# Mutations at the interface of a minibinder and a DUF6916 family protein

The surface covered by the binder was a group of β-strands and adjoining loops on a DUF6916 family protein from Undibacterium, largely hydrophobic but bordered by charged side chains. The binder was an 80-residue helical miniprotein. All structures and binding effects described here were computed rather than measured.

Target sequence: MEFPQYDSFLQSLHSSFEVHSDIGITIDLVLRTVTASGNNSSDTSSQAHQSFSLIFEGNIEKQIPQGMHRFRHTQLGEFDLFIVPIGPERGSNQMRYEAIFN

Starting binder: LSEEFERLLESLDPEVAEKIRSTFEKAVEMVERGYSSEELREFAREFFDFVREHVSEEDYPYIARYFAAHLNSIIARASQ

Folding the sequences together gives this model.
């Protein structure tokens, strides 16, 4: 199984992911931010291991709980990803979810 | 593990801390050996249930966050 890399997520910024919950409901989450932490040197080698985080947004009326969920994306394929709801953005009907990679 | 996380674990009941540490290790073994998506989800759910039951509400979010990051990182690394 192939898991997307940091650069793959960057190239998919602002695109929609289908997220399948255990109860059979599919929701759409949009990747809003990809934030690198630690080393920001332009090390382009395949050996660079980058800590980063992702913020996804989805409709607040169709929330999913903290947990490991199956993601599907037209360019990135299918993968499992653990996300945590971090609260709605003030003044919007969007719930935000974070995924962290160390 | 990070120094900050290690200090958090040292503040807990030693048996609870050891369970948390061993679960982090088991996660690595599971990912390296191979797993199904269902197996992974059940593993994570069981751990979060354990932490929720044995760790204070103040400490729970930190432990949950470290474990979530650990899972994502080992899965990403294993599939390269």

The binder initially met the target through helices 3 and 4. Its L40 and L71 lay against target M68, its F48 and A68 against target F82, and its I75 and A76 against target F3. Each trial mutated the template, meaning the best design up to that point.

## Trial 1: A64→V

With A64→V in helix 4, predicted binding was about the same as for the starting design. Valine, like alanine, only grazed target Q66, and binder S37 lost a hydrogen bond to target R70. The template was unchanged.

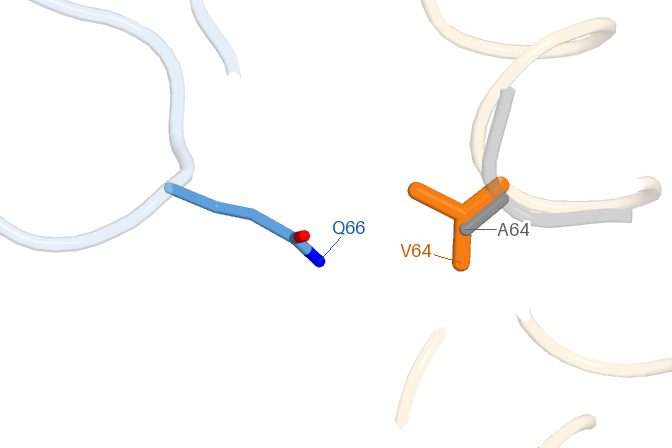
A64→V beside target Q66, with the old side chain in gray, the new in orange and the target in blue. Only one of the repeated predictions is pictured each time, with dashes for its possible hydrogen bonds; the description keeps to bonds found in a majority of the models.

## Trial 2: A69→K

The mutation A69→K, in helix 4, hurt predicted binding. Lysine kept alanine's contact with target I100 and reached F101 and N102, but binder R77 and S79 lost hydrogen bonds to the target backbone. Accommodating the long, charged side chain may have displaced the end of the helix. Alanine was retained.

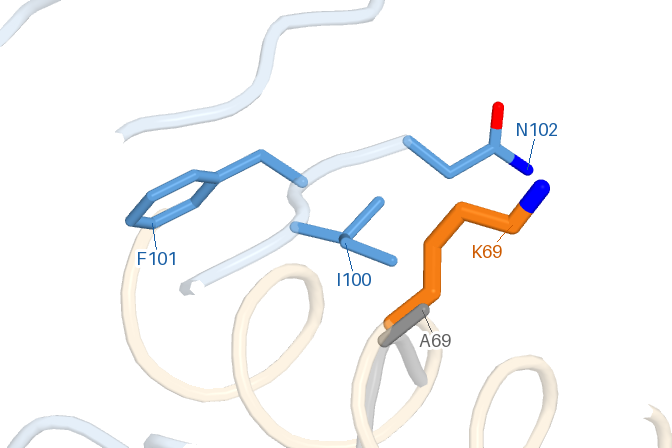
A69→K with target I100, F101 and N102.

## Trial 3: A64→I

A64→I was essentially neutral in the predictions. Isoleucine reached target F82, while binder F48 and F67 gained contacts with target G67 and F82, respectively. The extra packing brought no evident benefit, and A64 stayed.

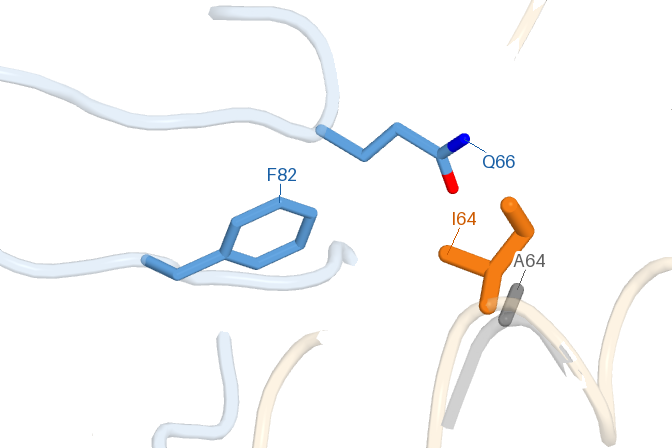
A64→I with target Q66 and F82.

## Trial 4: A76→M

Carrying A76→M, the binder was predicted to bind better. Alanine, late in helix 4, had touched target F3 and F101; methionine kept both and extended to Q5 and F52. Its flexible, nonpolar chain probably filled space among the aromatic rings. This design became the template.

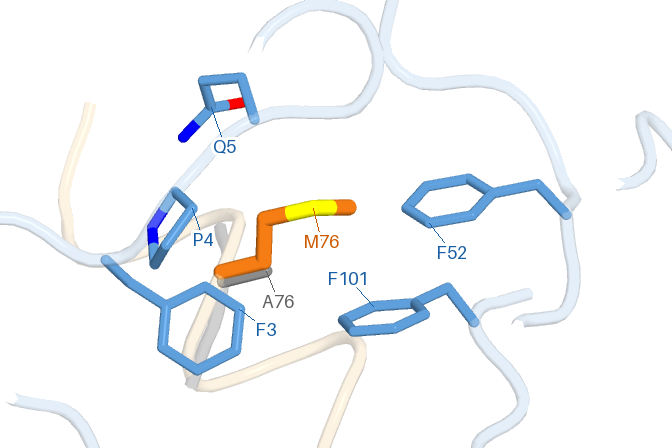
A76→M with target F3, Q5, F52 and F101.

## Trial 5: I75→M

Predicted binding rose with I75→M, one position earlier in the helix. Isoleucine had contacted only target F3, whereas methionine also reached M68 and D80, and the backbone of binder M76 gained a hydrogen bond to target Q5. A side chain unbranched near the backbone may have fitted more easily here. The mutation was carried forward.

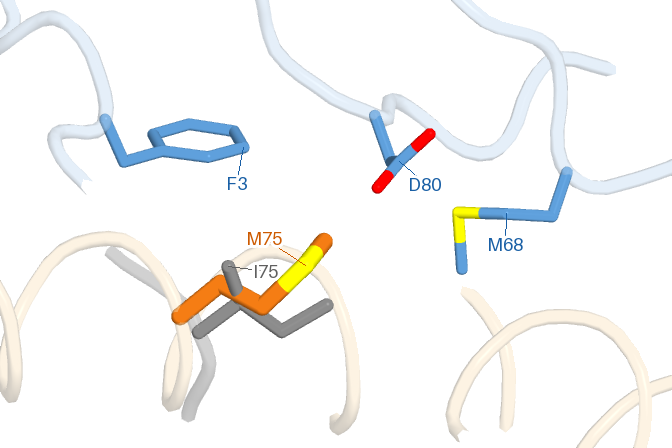
I75→M with target F3, M68 and D80.

## Trial 6: L71→A and M75→F

Given both L71→A and M75→F, the binder was expected to bind far less readily. In the template, both helix 4 residues had rested on target M68. The mutant could not be placed reliably on the target, so no new contacts could explain the loss, and neither mutation could be blamed alone. Both were discarded.

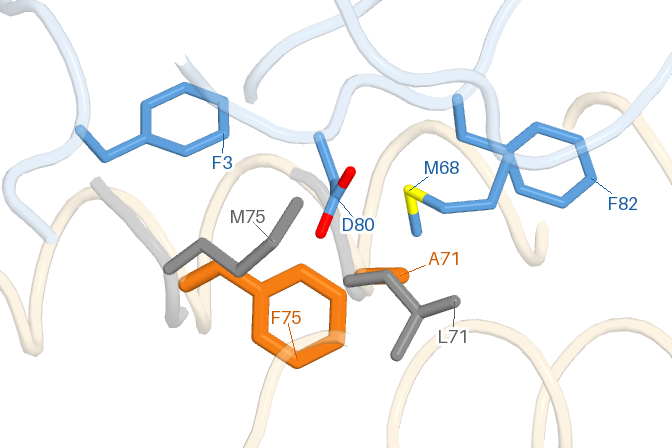
L71→A and M75→F with target F3, M68, D80 and F82.

## Trial 7: N72→D

With N72→D in helix 4, modelled binding roughly matched the template's. Asparagine had hydrogen-bonded to the backbone of target F82 and I100. Aspartate kept only the F82 bond, while lying against target L81, F82 and F101, which suggested that the I100 bond was dispensable. N72 remained.

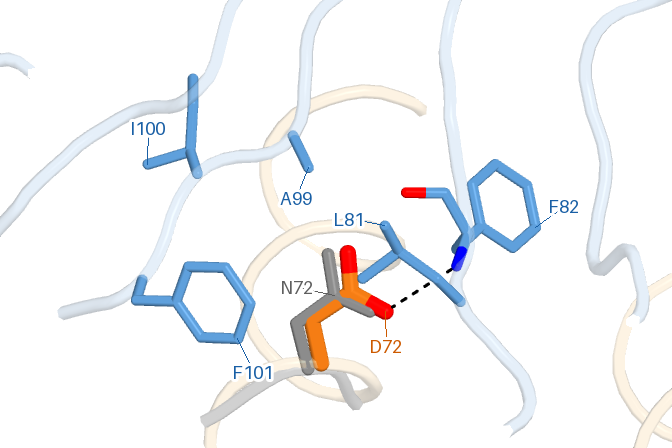
N72→D with target L81, F82, I100 and F101.

## Trial 8: F48→L

In helix 3, F48→L helped predicted binding. Leucine met target F82 as phenylalanine had, and binder F67 now joined it, while binder S37 exchanged its hydrogen bond to target R70 for packing. The smaller residue may have allowed a closer fit around F82, although the F67 contact had appeared without benefit in trial 3. L48 entered the template.

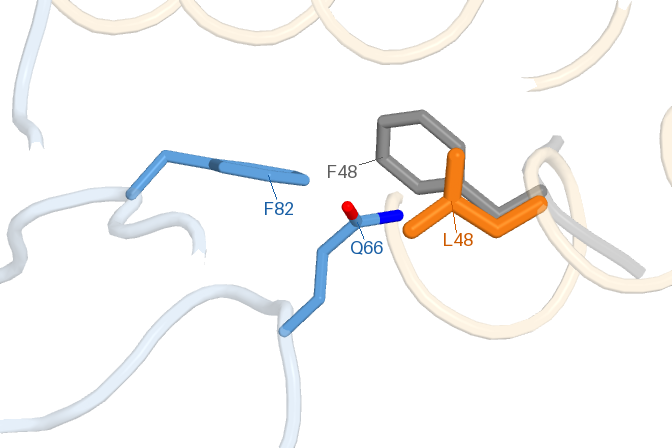
F48→L with target Q66 and F82.

## Trial 9: M75→I

The reversion M75→I was computed to be unfavorable. Position 75 lost target M68 and D80, keeping only F3, and binder N72 lost contact with target L81. This agreed with trial 5, now in the presence of L48, and methionine was kept.

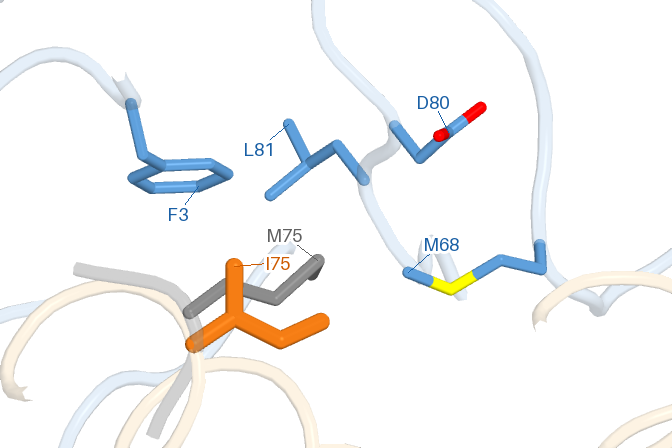
M75→I with target F3, M68, D80 and L81.

## Trial 10: Y66→E

A binder carrying Y66→E was predicted to bind about equally well. The helix 4 tyrosine had made no consistent target contact, and glutamate merely brushed target N102, as would suit a peripheral position. The mutation was not adopted.

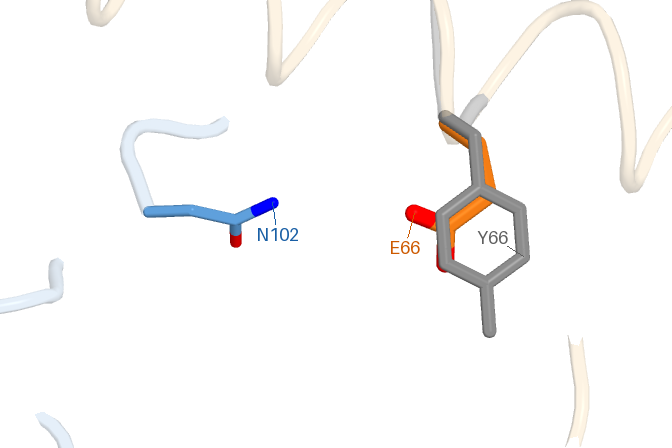
Y66→E with target N102.

## Trial 11: L71→N

Predicted binding held roughly steady with L71→N. Asparagine preserved leucine's contact with target M68, so a hydrophobic residue did not appear essential here. Binder R41 gained contact with target H69 but also approached the like-charged R70. The template kept leucine.

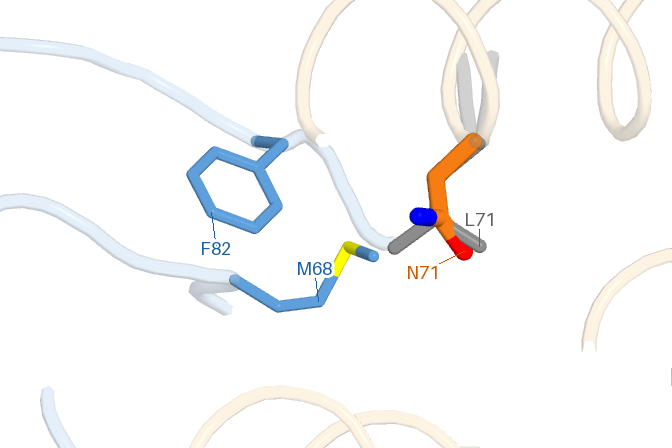
L71→N with target M68 and F82.

## Trial 12: N72→M

With N72→M in place, predicted binding was far weaker than the template's. Methionine lay against target M68, L81, F82 and F101 but formed neither of asparagine's backbone hydrogen bonds. Binder A69 and M75 also lost contact with target I100 and M68, respectively. Since aspartate had been tolerated, the site probably required a compact polar group able to bond to the target backbone. The mutation was rejected.

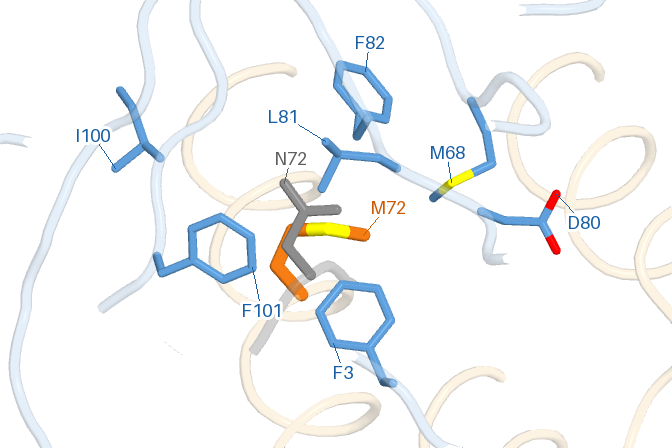
N72→M with target M68, L81, F82, I100 and F101.

## Trial 13: R77→M

Near the end of helix 4, R77→M made little difference to predicted binding. Arginine had only skimmed target N102 in this template, and methionine found no stable partner, so there was apparently little to lose. R77 stayed.

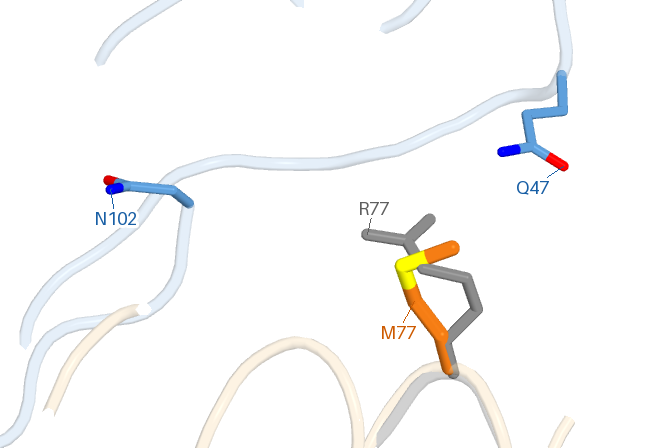
R77→M with target Q47 and N102.

## Trial 14: Y60→F and A68→G

Together, Y60→F and A68→G in helix 4 were predicted to be favorable. Removing the hydroxyl at position 60 replaced a hydrogen bond to target Q66 with packing. Glycine only grazed target F82 and I100, where alanine had rested on F82. Binder L40 gained contact with target D80 as binder M75 lost it. The helix may have settled differently over F82, but neither mutation was tested alone. Both joined the template.

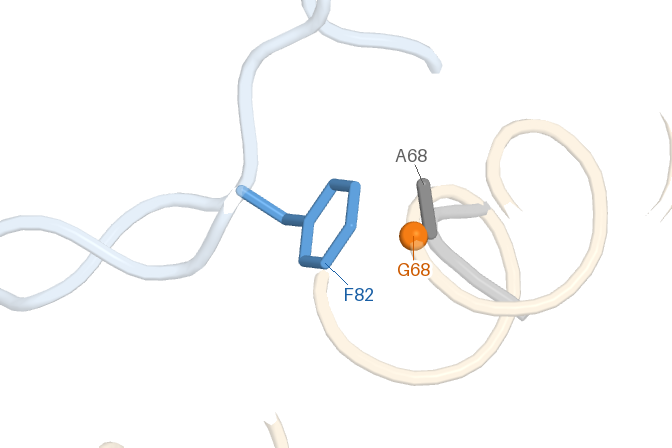
A68→G with target F82.

## Trial 15: R65→A

With R65→A, the modelled binder held the target about as well as before. Truncating this helix 4 arginine removed a salt bridge to target E98 and packing against I100. Salt bridges near solvent often contribute little, which may explain the tolerance. The template was unchanged.

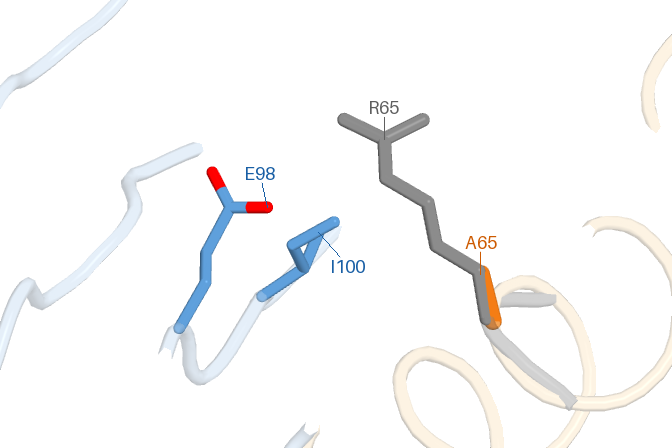
R65→A with target E98 and I100.

## Trial 16: S73→Q

Computed binding stayed about level with S73→Q in helix 4. Glutamine kept serine's hydrogen bond to the backbone of target N102, added one to that of target A48, and lay against F101 and N102. Binder R77 lost its own bond to N102, perhaps offsetting the gains. Serine was retained.

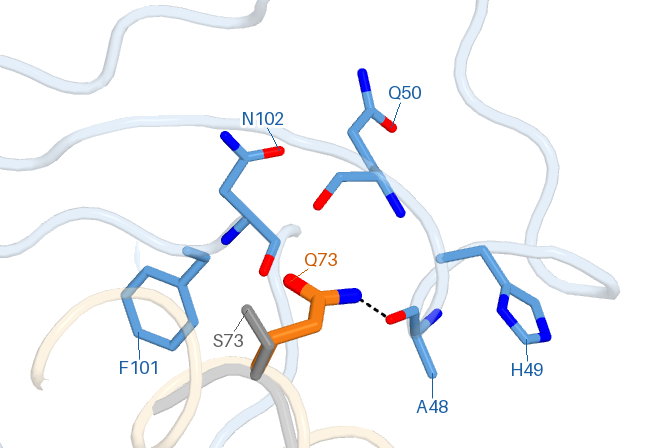
S73→Q with target A48, F101 and N102.

## Trial 17: M75→L

After M75→L, the binder was expected to bind much as before. Leucine kept target F3 but lost M68. Isoleucine had likewise touched only F3 yet fared worse than methionine, so reach alone did not explain this position; isoleucine's β-branching, generally less suited to helices, may have mattered more. M75 stayed.

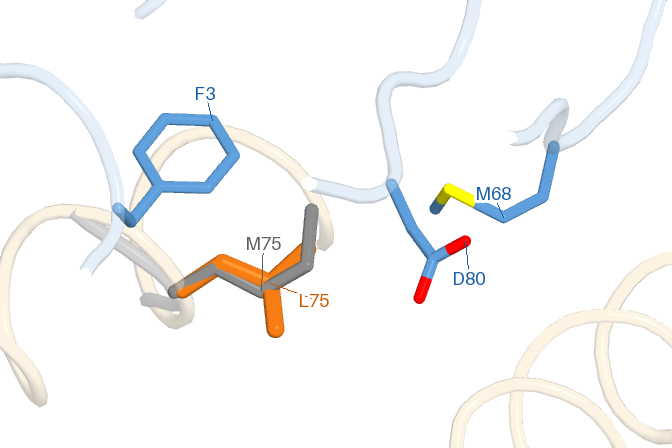
M75→L with target F3, M68 and D80.

## The resulting design

The best design came from trial 14 and combined F48→L, Y60→F, A68→G, I75→M and A76→M. It was predicted to bind far better than the starting design, with a confidently modelled interface.

Final binder: LSEEFERLLESLDPEVAEKIRSTFEKAVEMVERGYSSEELREFAREFLDFVREHVSEEDFPYIARYFGAHLNSIMMRASQ

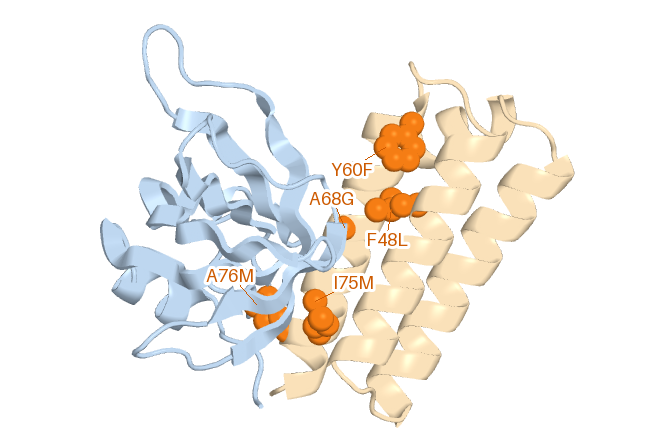
The final complex, with the target in pale blue, the binder in pale orange and side chains differing from the start as orange spheres.

## What the target favored

The predictions placed the core of the interface on binder positions 72, 75 and 76 in helix 4, supported by position 48 in helix 3. They favored asparagine or aspartate at 72, bonding to the backbone of target F82; methionine or leucine at 75, against target F3; and methionine at 76, among target F3, F52 and F101. Leucine was preferred to phenylalanine at 48, and binder F60 and G68 were favored as a pair. The substitutions tried at binder positions 64, 65, 66, 73 and 77 changed little, as did asparagine at 71.

The predictions argued against methionine at 72, lysine at 69, isoleucine at 75, and alanine at 71 combined with phenylalanine at 75. Overall, they favored flexible nonpolar side chains on the target's aromatic patches and a small polar residue at its exposed strand backbone.